# A minibinder against a YCII-related domain-containing protein

Target, a YCII-related domain-containing protein from Actinomycetes (possibly a single domain of it): MSVYAVEYTYVAETAAARDQHRPEHRNWLSSQVEAGKILVSGPYPDGSGALIIFRAETIEELEDLLTQDPFAIQGCITGHQIKAWNPIIGLLKEYL

Starting minibinder, 92 residues: NSVLDALRRQSFFFENAMKKKKGESAEDDRYRARAIELFRRAREAAKRGEGAREELIALFKELYALLEEGAEKYPIFKNFAINVEVALKELQ

In silico complex, binder last:
């Protein structure tokens, strides 16, 4: 298991689509939290994107999991980045 | 992360979204199949790096036109067309 920081990038043109699909998106996020795959998730307040902290065995597993996000399915995510991330200090360090 | 790496990742989302859902009709299925092929070619061109930039631009222009045409009848393509247009602006 490794920890990954995933950043979503949004553009204003898909904001209405994100509003429409946000309930399914939040349900999916919650199910991944319950499954132990997401540690924390939150949108940036300015609407430019979101940060999601994942646990996965490999980056390939994580990429497959991201394709299940209703936002990904509906084209609401204009870009994303994935970085391996070591939470060595703080409340998340036990998941390292 | 180069610009080409970021665009490969964006193409990955679009390609997988096109594969995961059946279309609303046989015509919709044909749009999805064409889009999947164009994304596949774009991903392969992007792997060749900066030397394939013009090929990638041409493929994304073709993909944008396909998705924009499909969006006239099938609104699901509208968001993907927006995302491809963003990618084109970053490539050009």
């Amino acid at each position: 298991m490794s920890v990954y920081a995933v950043e979503y990038t949004y553009v204003a043109e898909t904001a209405a689509a994100r509003d429409q699909h946000r309930p399914e998106h939040r349900n999916w996020l919650s199910s991944q939290v319950e499954a132990g795959k997401i540690l924390v998730s939150g949108p940036y307040p300015d609407g430019s994107g979101a940060l999601i902290i994942f646990r996965a065995e490999t980056i390939e597993e994580l990429e497959d999991l991201l394709t299940q996000d209703p936002f990904a399915i509906q084209g609401c995510i204009t870009g994303h980045q994935i970085k391996a991330w070591n939470p060595i200090i703080g409340l998340l360090k036990e998941y390292l | 992360n180069s610009v080409l790496d970021a665009l490969r990742r964006q193409s990955f989302f679009f390609e997988n979204a096109m594969k995961k859902k059946k279309g609303e009709s046989a015509e919709d299925d044909r749009y999805r199949a064409r889009a999947i092929e164009l994304f596949r070619r774009a991903r392969e061109a992007a792997k060749r790096g900066e030397g394939a930039r013009e090929e990638l631009i041409a493929l994304f222009k073709e993909l944008y036109a396909l998705l924009e045409e499909g969006a006239e009848k099938y609104p699901i393509f509208k968001n993907f067309a927006i995302n491809v247009e963003v990618a084109l602006k970053e490539l050009q």

The site spans a helical patch of the target (E63, L66, T67, A72, I73 and Q74), a loop through G75 and I77, and the strand that follows (T78 to Q81). Target E13 and T14 contribute from a separate loop. In the starting design, binder helix 1 lies against the strand and the helical patch, while helix 4 meets the loops and reaches Q74 and T78.

All structures and changes in binding described here are computed, with nothing measured at the bench. Each candidate makes a single swap in the running best and is compared with it.

## Along the target's strand and loops

The first candidate swaps R to S at position 9, in binder helix 1, where the arginine rests against target H80. With this swap, the binder is predicted to bind the target far more avidly. S9 sits against target G79 and hydrogen-bonds to both the backbone and the side chain of H80. Elsewhere, binder F80 loses touch with target Q74, and binder V86 with target T78. Glycine leaves the strand's backbone exposed, and a short hydroxyl side chain probably fits close to it in a way that a long arginine cannot. S9 is carried forward.

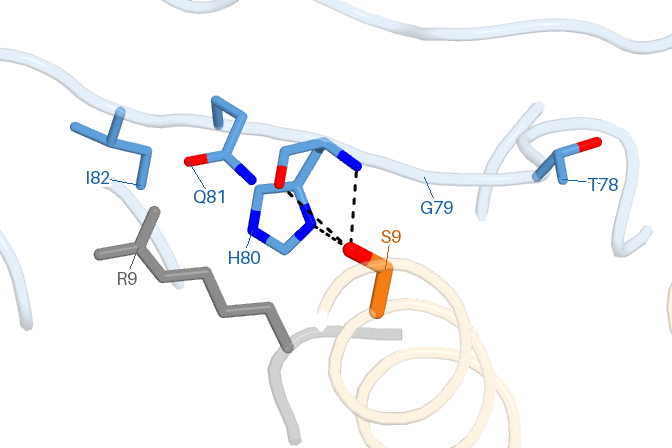
R to S at position 9 near target T78, G79, H80, Q81 and I82, with the old side chain in gray, the new one in orange and target residues in blue. Dashes in these pictures mark polar contacts in a single prediction; a bond that most other predictions lack is treated as absent in the text.

In helix 4, the next swap is I to V at position 82, where the isoleucine leans on target E13 and T14. As long as this swap is included, the binder is expected to track the running best closely. Valine reaches the same loop residues, which suggests that the extra carbon of isoleucine adds little. The running best keeps I82.

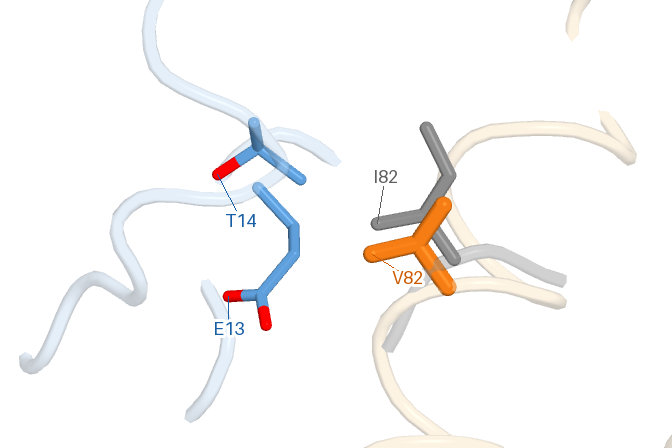
I to V at position 82, beside target E13 and T14.

The binder is next altered by S to H at position 9, replacing the serine that lies against target G79 and hydrogen-bonds to H80. Its predicted grip on the target is thereby greatly loosened. Histidine contacts both G79 and H80 and still bonds to the H80 backbone, but the bond to the H80 side chain is gone. Since arginine and histidine both fare much worse than serine, the likely requirement is a small residue with a well-placed hydroxyl. S9 stays.

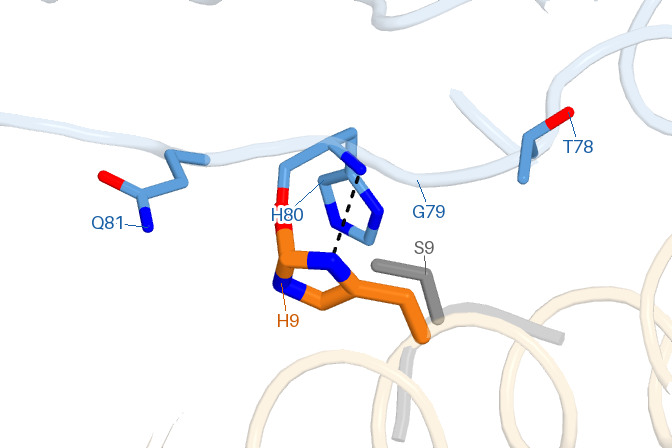
S to H at position 9, with target T78, G79, H80 and Q81.

Another candidate swaps F to Y at position 80, in binder helix 4, where the ring lies against target G75. Under this swap, computed affinity for the target goes up. Tyrosine keeps the G75 contact and adds a hydrogen bond to the backbone of target A72. Carbonyls near the end of a helix often lack a partner, and the new hydroxyl plausibly supplies one without disturbing the ring's fit. Y80 joins S9 in the running best.

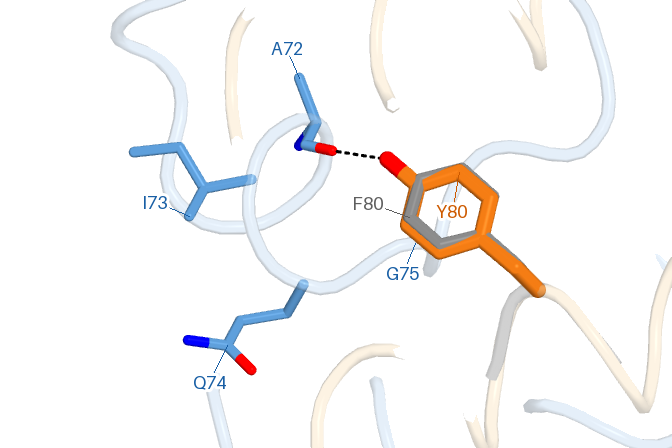
F to Y at position 80, with target A72, I73, Q74 and G75.

Back in helix 1, Q to S at position 10 replaces a glutamine that hydrogen-bonds to the backbone of target T78. With serine here, the prediction is that the binder holds the target much less avidly. S10 only grazes T78, and the hydrogen bond disappears. Serine is probably too short to span the gap, even though it suits the neighboring position. Q10 is retained.

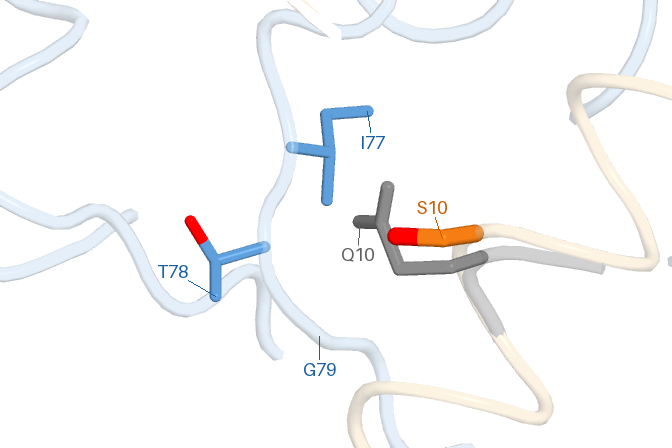
Q to S at position 10, with target I77, T78 and G79.

## Beside the contact faces of helices 1 and 4

The swap of A to I at position 87 enlarges a helix 4 residue that has no lasting contact with the target. As long as it is included, the binder is predicted to underperform the running best. Isoleucine does not engage the target either, although binder K20 now settles against target T67 and I73. The contacts do not explain the decline; one possibility is that a branched side chain crowds the binder's own helices. A87 stays.

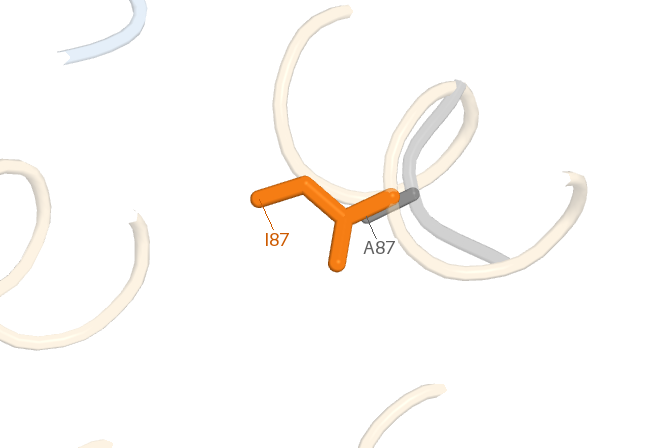
A to I at position 87, with no target residue near enough to draw.

Next the binder is altered by F to Y at position 14, a helix 1 position with no stable contact across the interface. Its modelled grip is thereby loosened a great deal. Tyrosine likewise finds no partner on the target, and the hydrogen bond that appears between binder K20 and target T67 does not account for a loss. If F14 helps pack the binder's core, burying a hydroxyl there could unsettle helix 1, but that is conjecture. The running best keeps F14.

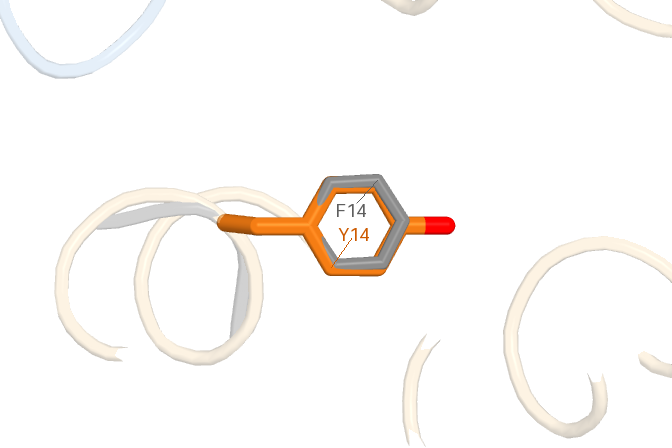
F to Y at position 14, with no target residue within drawing range.

In helix 4, E to L at position 85 trades an acidic residue that does not consistently touch the target for a hydrophobic one. Under this swap, predicted affinity holds about steady. Leucine also stays off the target, so the charge at this position appears to matter little to the interface. E85 remains.

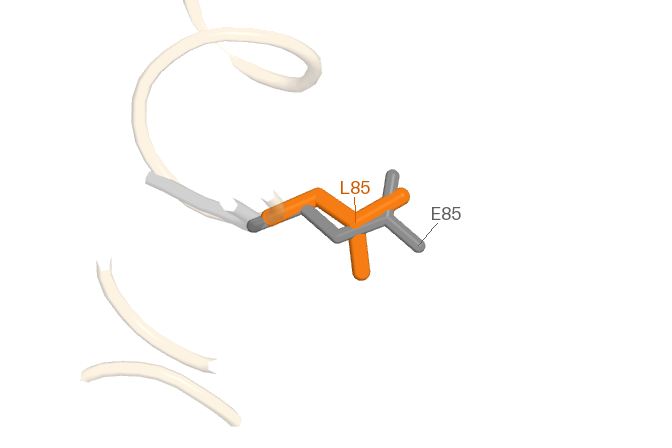
E to L at position 85, with no target residue close enough to show.

## Helix 1 across the helical patch and strand

The next candidate swaps F to Y at position 13, where the binder's phenylalanine nestles among target L66, A72, I77 and H80. With this swap, the binder is expected to bind the target less avidly. Tyrosine keeps A72, I77 and H80 and hydrogen-bonds to H80, but loses L66. Hydrogen bonds also appear from binder D5 to target Q81 and from binder Y80 to the backbone of target I73. The pocket is mostly nonpolar, so the hydroxyl likely costs more in packing and lost hydration than the new bonds repay. F13 is kept.

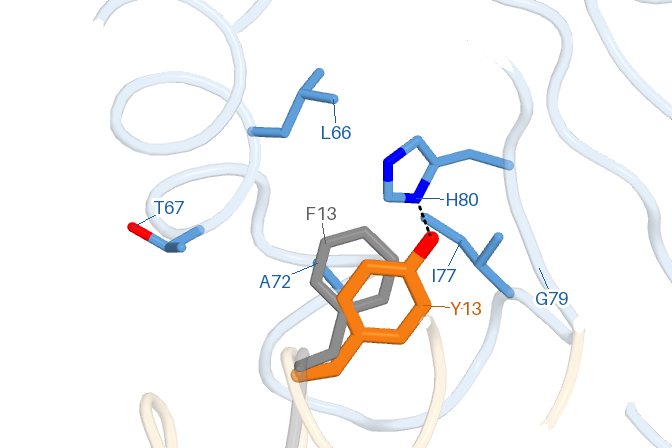
F to Y at position 13, among target L66, T67, A72, I77, G79 and H80.

F to R at position 13 puts a flexible, charged chain in place of that same ring, with its contacts to target L66, A72, I77 and H80. As long as arginine is included, the binder is predicted to fall far short of the running best. The modelled placement is too uncertain for new contacts to be described. A charge is presumably hard to accommodate in this pocket, in keeping with the milder penalty for tyrosine's hydroxyl. The swap is dropped.

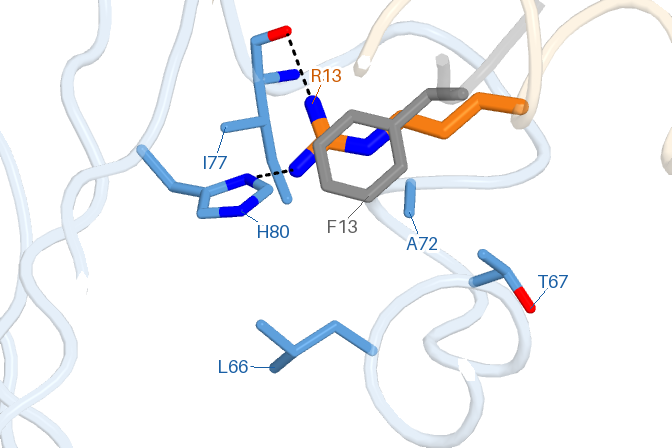
F to R at position 13, with target L66, T67, A72, I77 and H80.

One turn along the helix, the binder is altered by N to S at position 16, where asparagine rests on target T67. Its computed grip is left much as it was. Serine touches T67 too, so either small polar residue seems adequate for this contact. The running best retains N16.

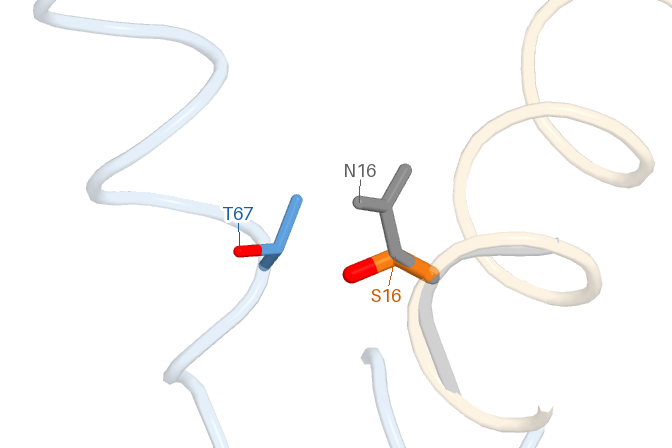
N to S at position 16, next to target T67.

Q to K at position 10 exchanges the glutamine bonded to the backbone of target T78 for a long, positively charged residue. Under this swap, predicted affinity drops sharply. Lysine still hydrogen-bonds to that backbone and also lies against T78, while binder V86 loses its contact with target E13. These changes do not fully explain so large a fall. Taken with the serine result, they suggest that the position needs both reach and a neutral amide, perhaps because a charge is costly to shield from water here. Q10 stays.

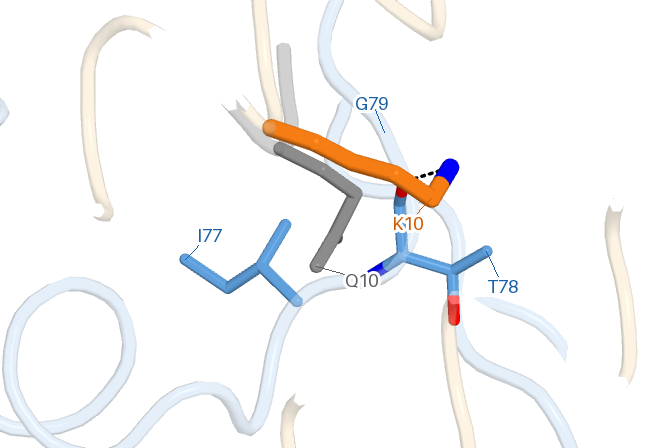
Q to K at position 10, with target I77, T78 and G79.

## The rim of the helical patch and binder helix 3

The swap of K to G at position 20 removes a helix 1 side chain that only brushes target T67, Q68 and I73 in the running best. With glycine, the binder may well bind the target just as before, according to the prediction. G20 has no persistent contact with the target, which implies that the lysine's glancing contacts contribute little. The swap is not carried forward.

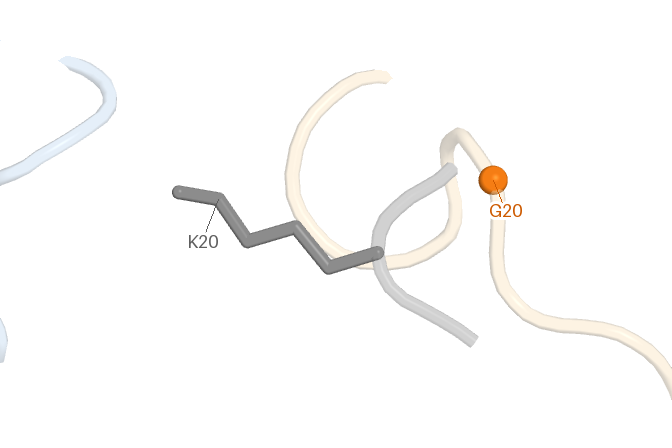
K to G at position 20, with the old binder laid onto the new pose and no target residue near enough to draw.

Also in helix 1, F to I at position 12 replaces a ring that lies across target E63 and T67. With isoleucine included, the binder is expected to keep pace with the running best. I12 only skims those residues. Meanwhile, binder F13 gains a contact with target T67, binder N16 hydrogen-bonds to the T67 backbone, and binder D5 bonds to target Q81. These gains may offset the lost packing, or the ring may simply contribute little. F12 remains.

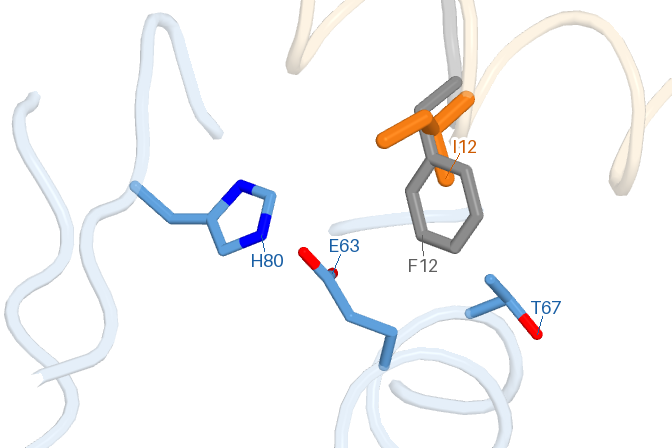
F to I at position 12, with target E63, T67 and H80.

In helix 3, the binder is altered by E to A at position 68, where glutamate has no regular contact with the target. Its predicted grip is essentially unchanged. Alanine makes no such contact either, though binder K20 hydrogen-bonds to the backbone of target T67 and binder I76 meets target I73. These peripheral shifts seem to carry little weight. E68 is kept.

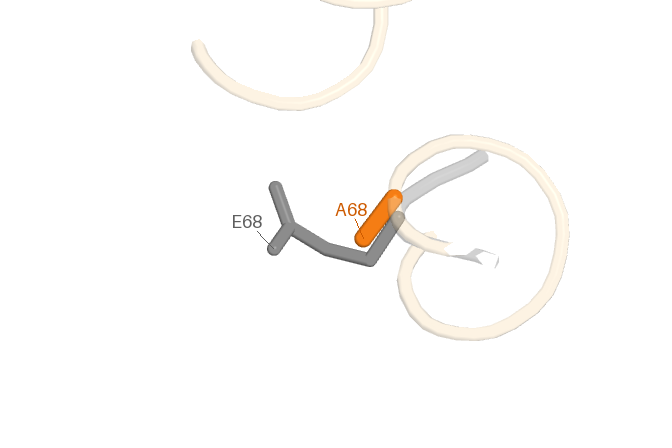
E to A at position 68, with no target residue close enough to appear.

K to L at position 20 puts a hydrophobic residue in place of the lysine that lightly touches target T67, Q68 and I73. Under this swap, computed affinity stays about level. Leucine forms no settled contact, even with the nonpolar I73. As lysine, glycine and leucine all fare alike, this position probably lies outside the part of the interface that matters. K20 stays.

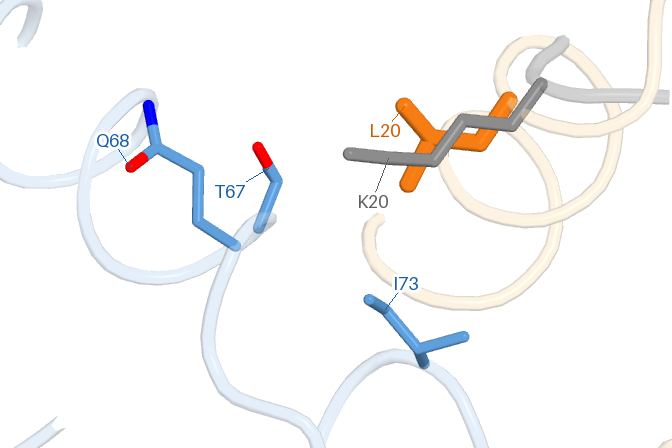
K to L at position 20, with target T67, Q68 and I73.

## The interface as a whole

The best design overall combines R to S at position 9 with F to Y at position 80. It is predicted to bind far better than the starting design, and its interface is modelled with confidence.

Final sequence: NSVLDALRSQSFFFENAMKKKKGESAEDDRYRARAIELFRRAREAAKRGEGAREELIALFKELYALLEEGAEKYPIFKNYAINVEVALKELQ

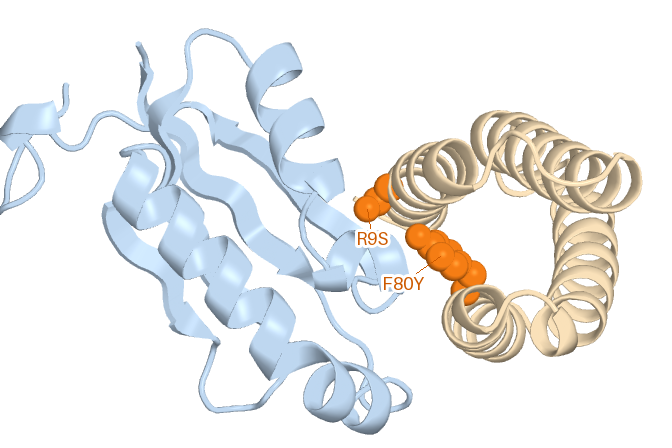
The whole final complex, with the target in pale blue, the binder in pale orange, and the changed side chains S9 and Y80 as orange spheres.

Along the target's strand, the predictions favor neutral polar side chains of matching length: serine at binder position 9 to lie against target G79 and bond to H80, and glutamine at position 10 to reach the T78 backbone. In the pocket formed by target L66, A72, I77 and H80, they favor the nonpolar ring of binder F13. At binder position 80 they favor tyrosine, which covers target G75 and bonds to the A72 backbone.

Helix 4 also supplies hydrogen bonds from N79 to the backbone of target Q74, and from N83 to target T78 and the G75 backbone, though neither asparagine is tested by a swap. Binder positions 12, 16, 20, 68, 82 and 85 tolerate the alternatives tried, with no clear predicted gain.

The predictions argue against bulk at binder position 9, a short or positively charged residue at 10, and added polarity at 13. They also favor keeping binder F14 and A87, where the swaps tried are costly even though neither residue steadily touches the target.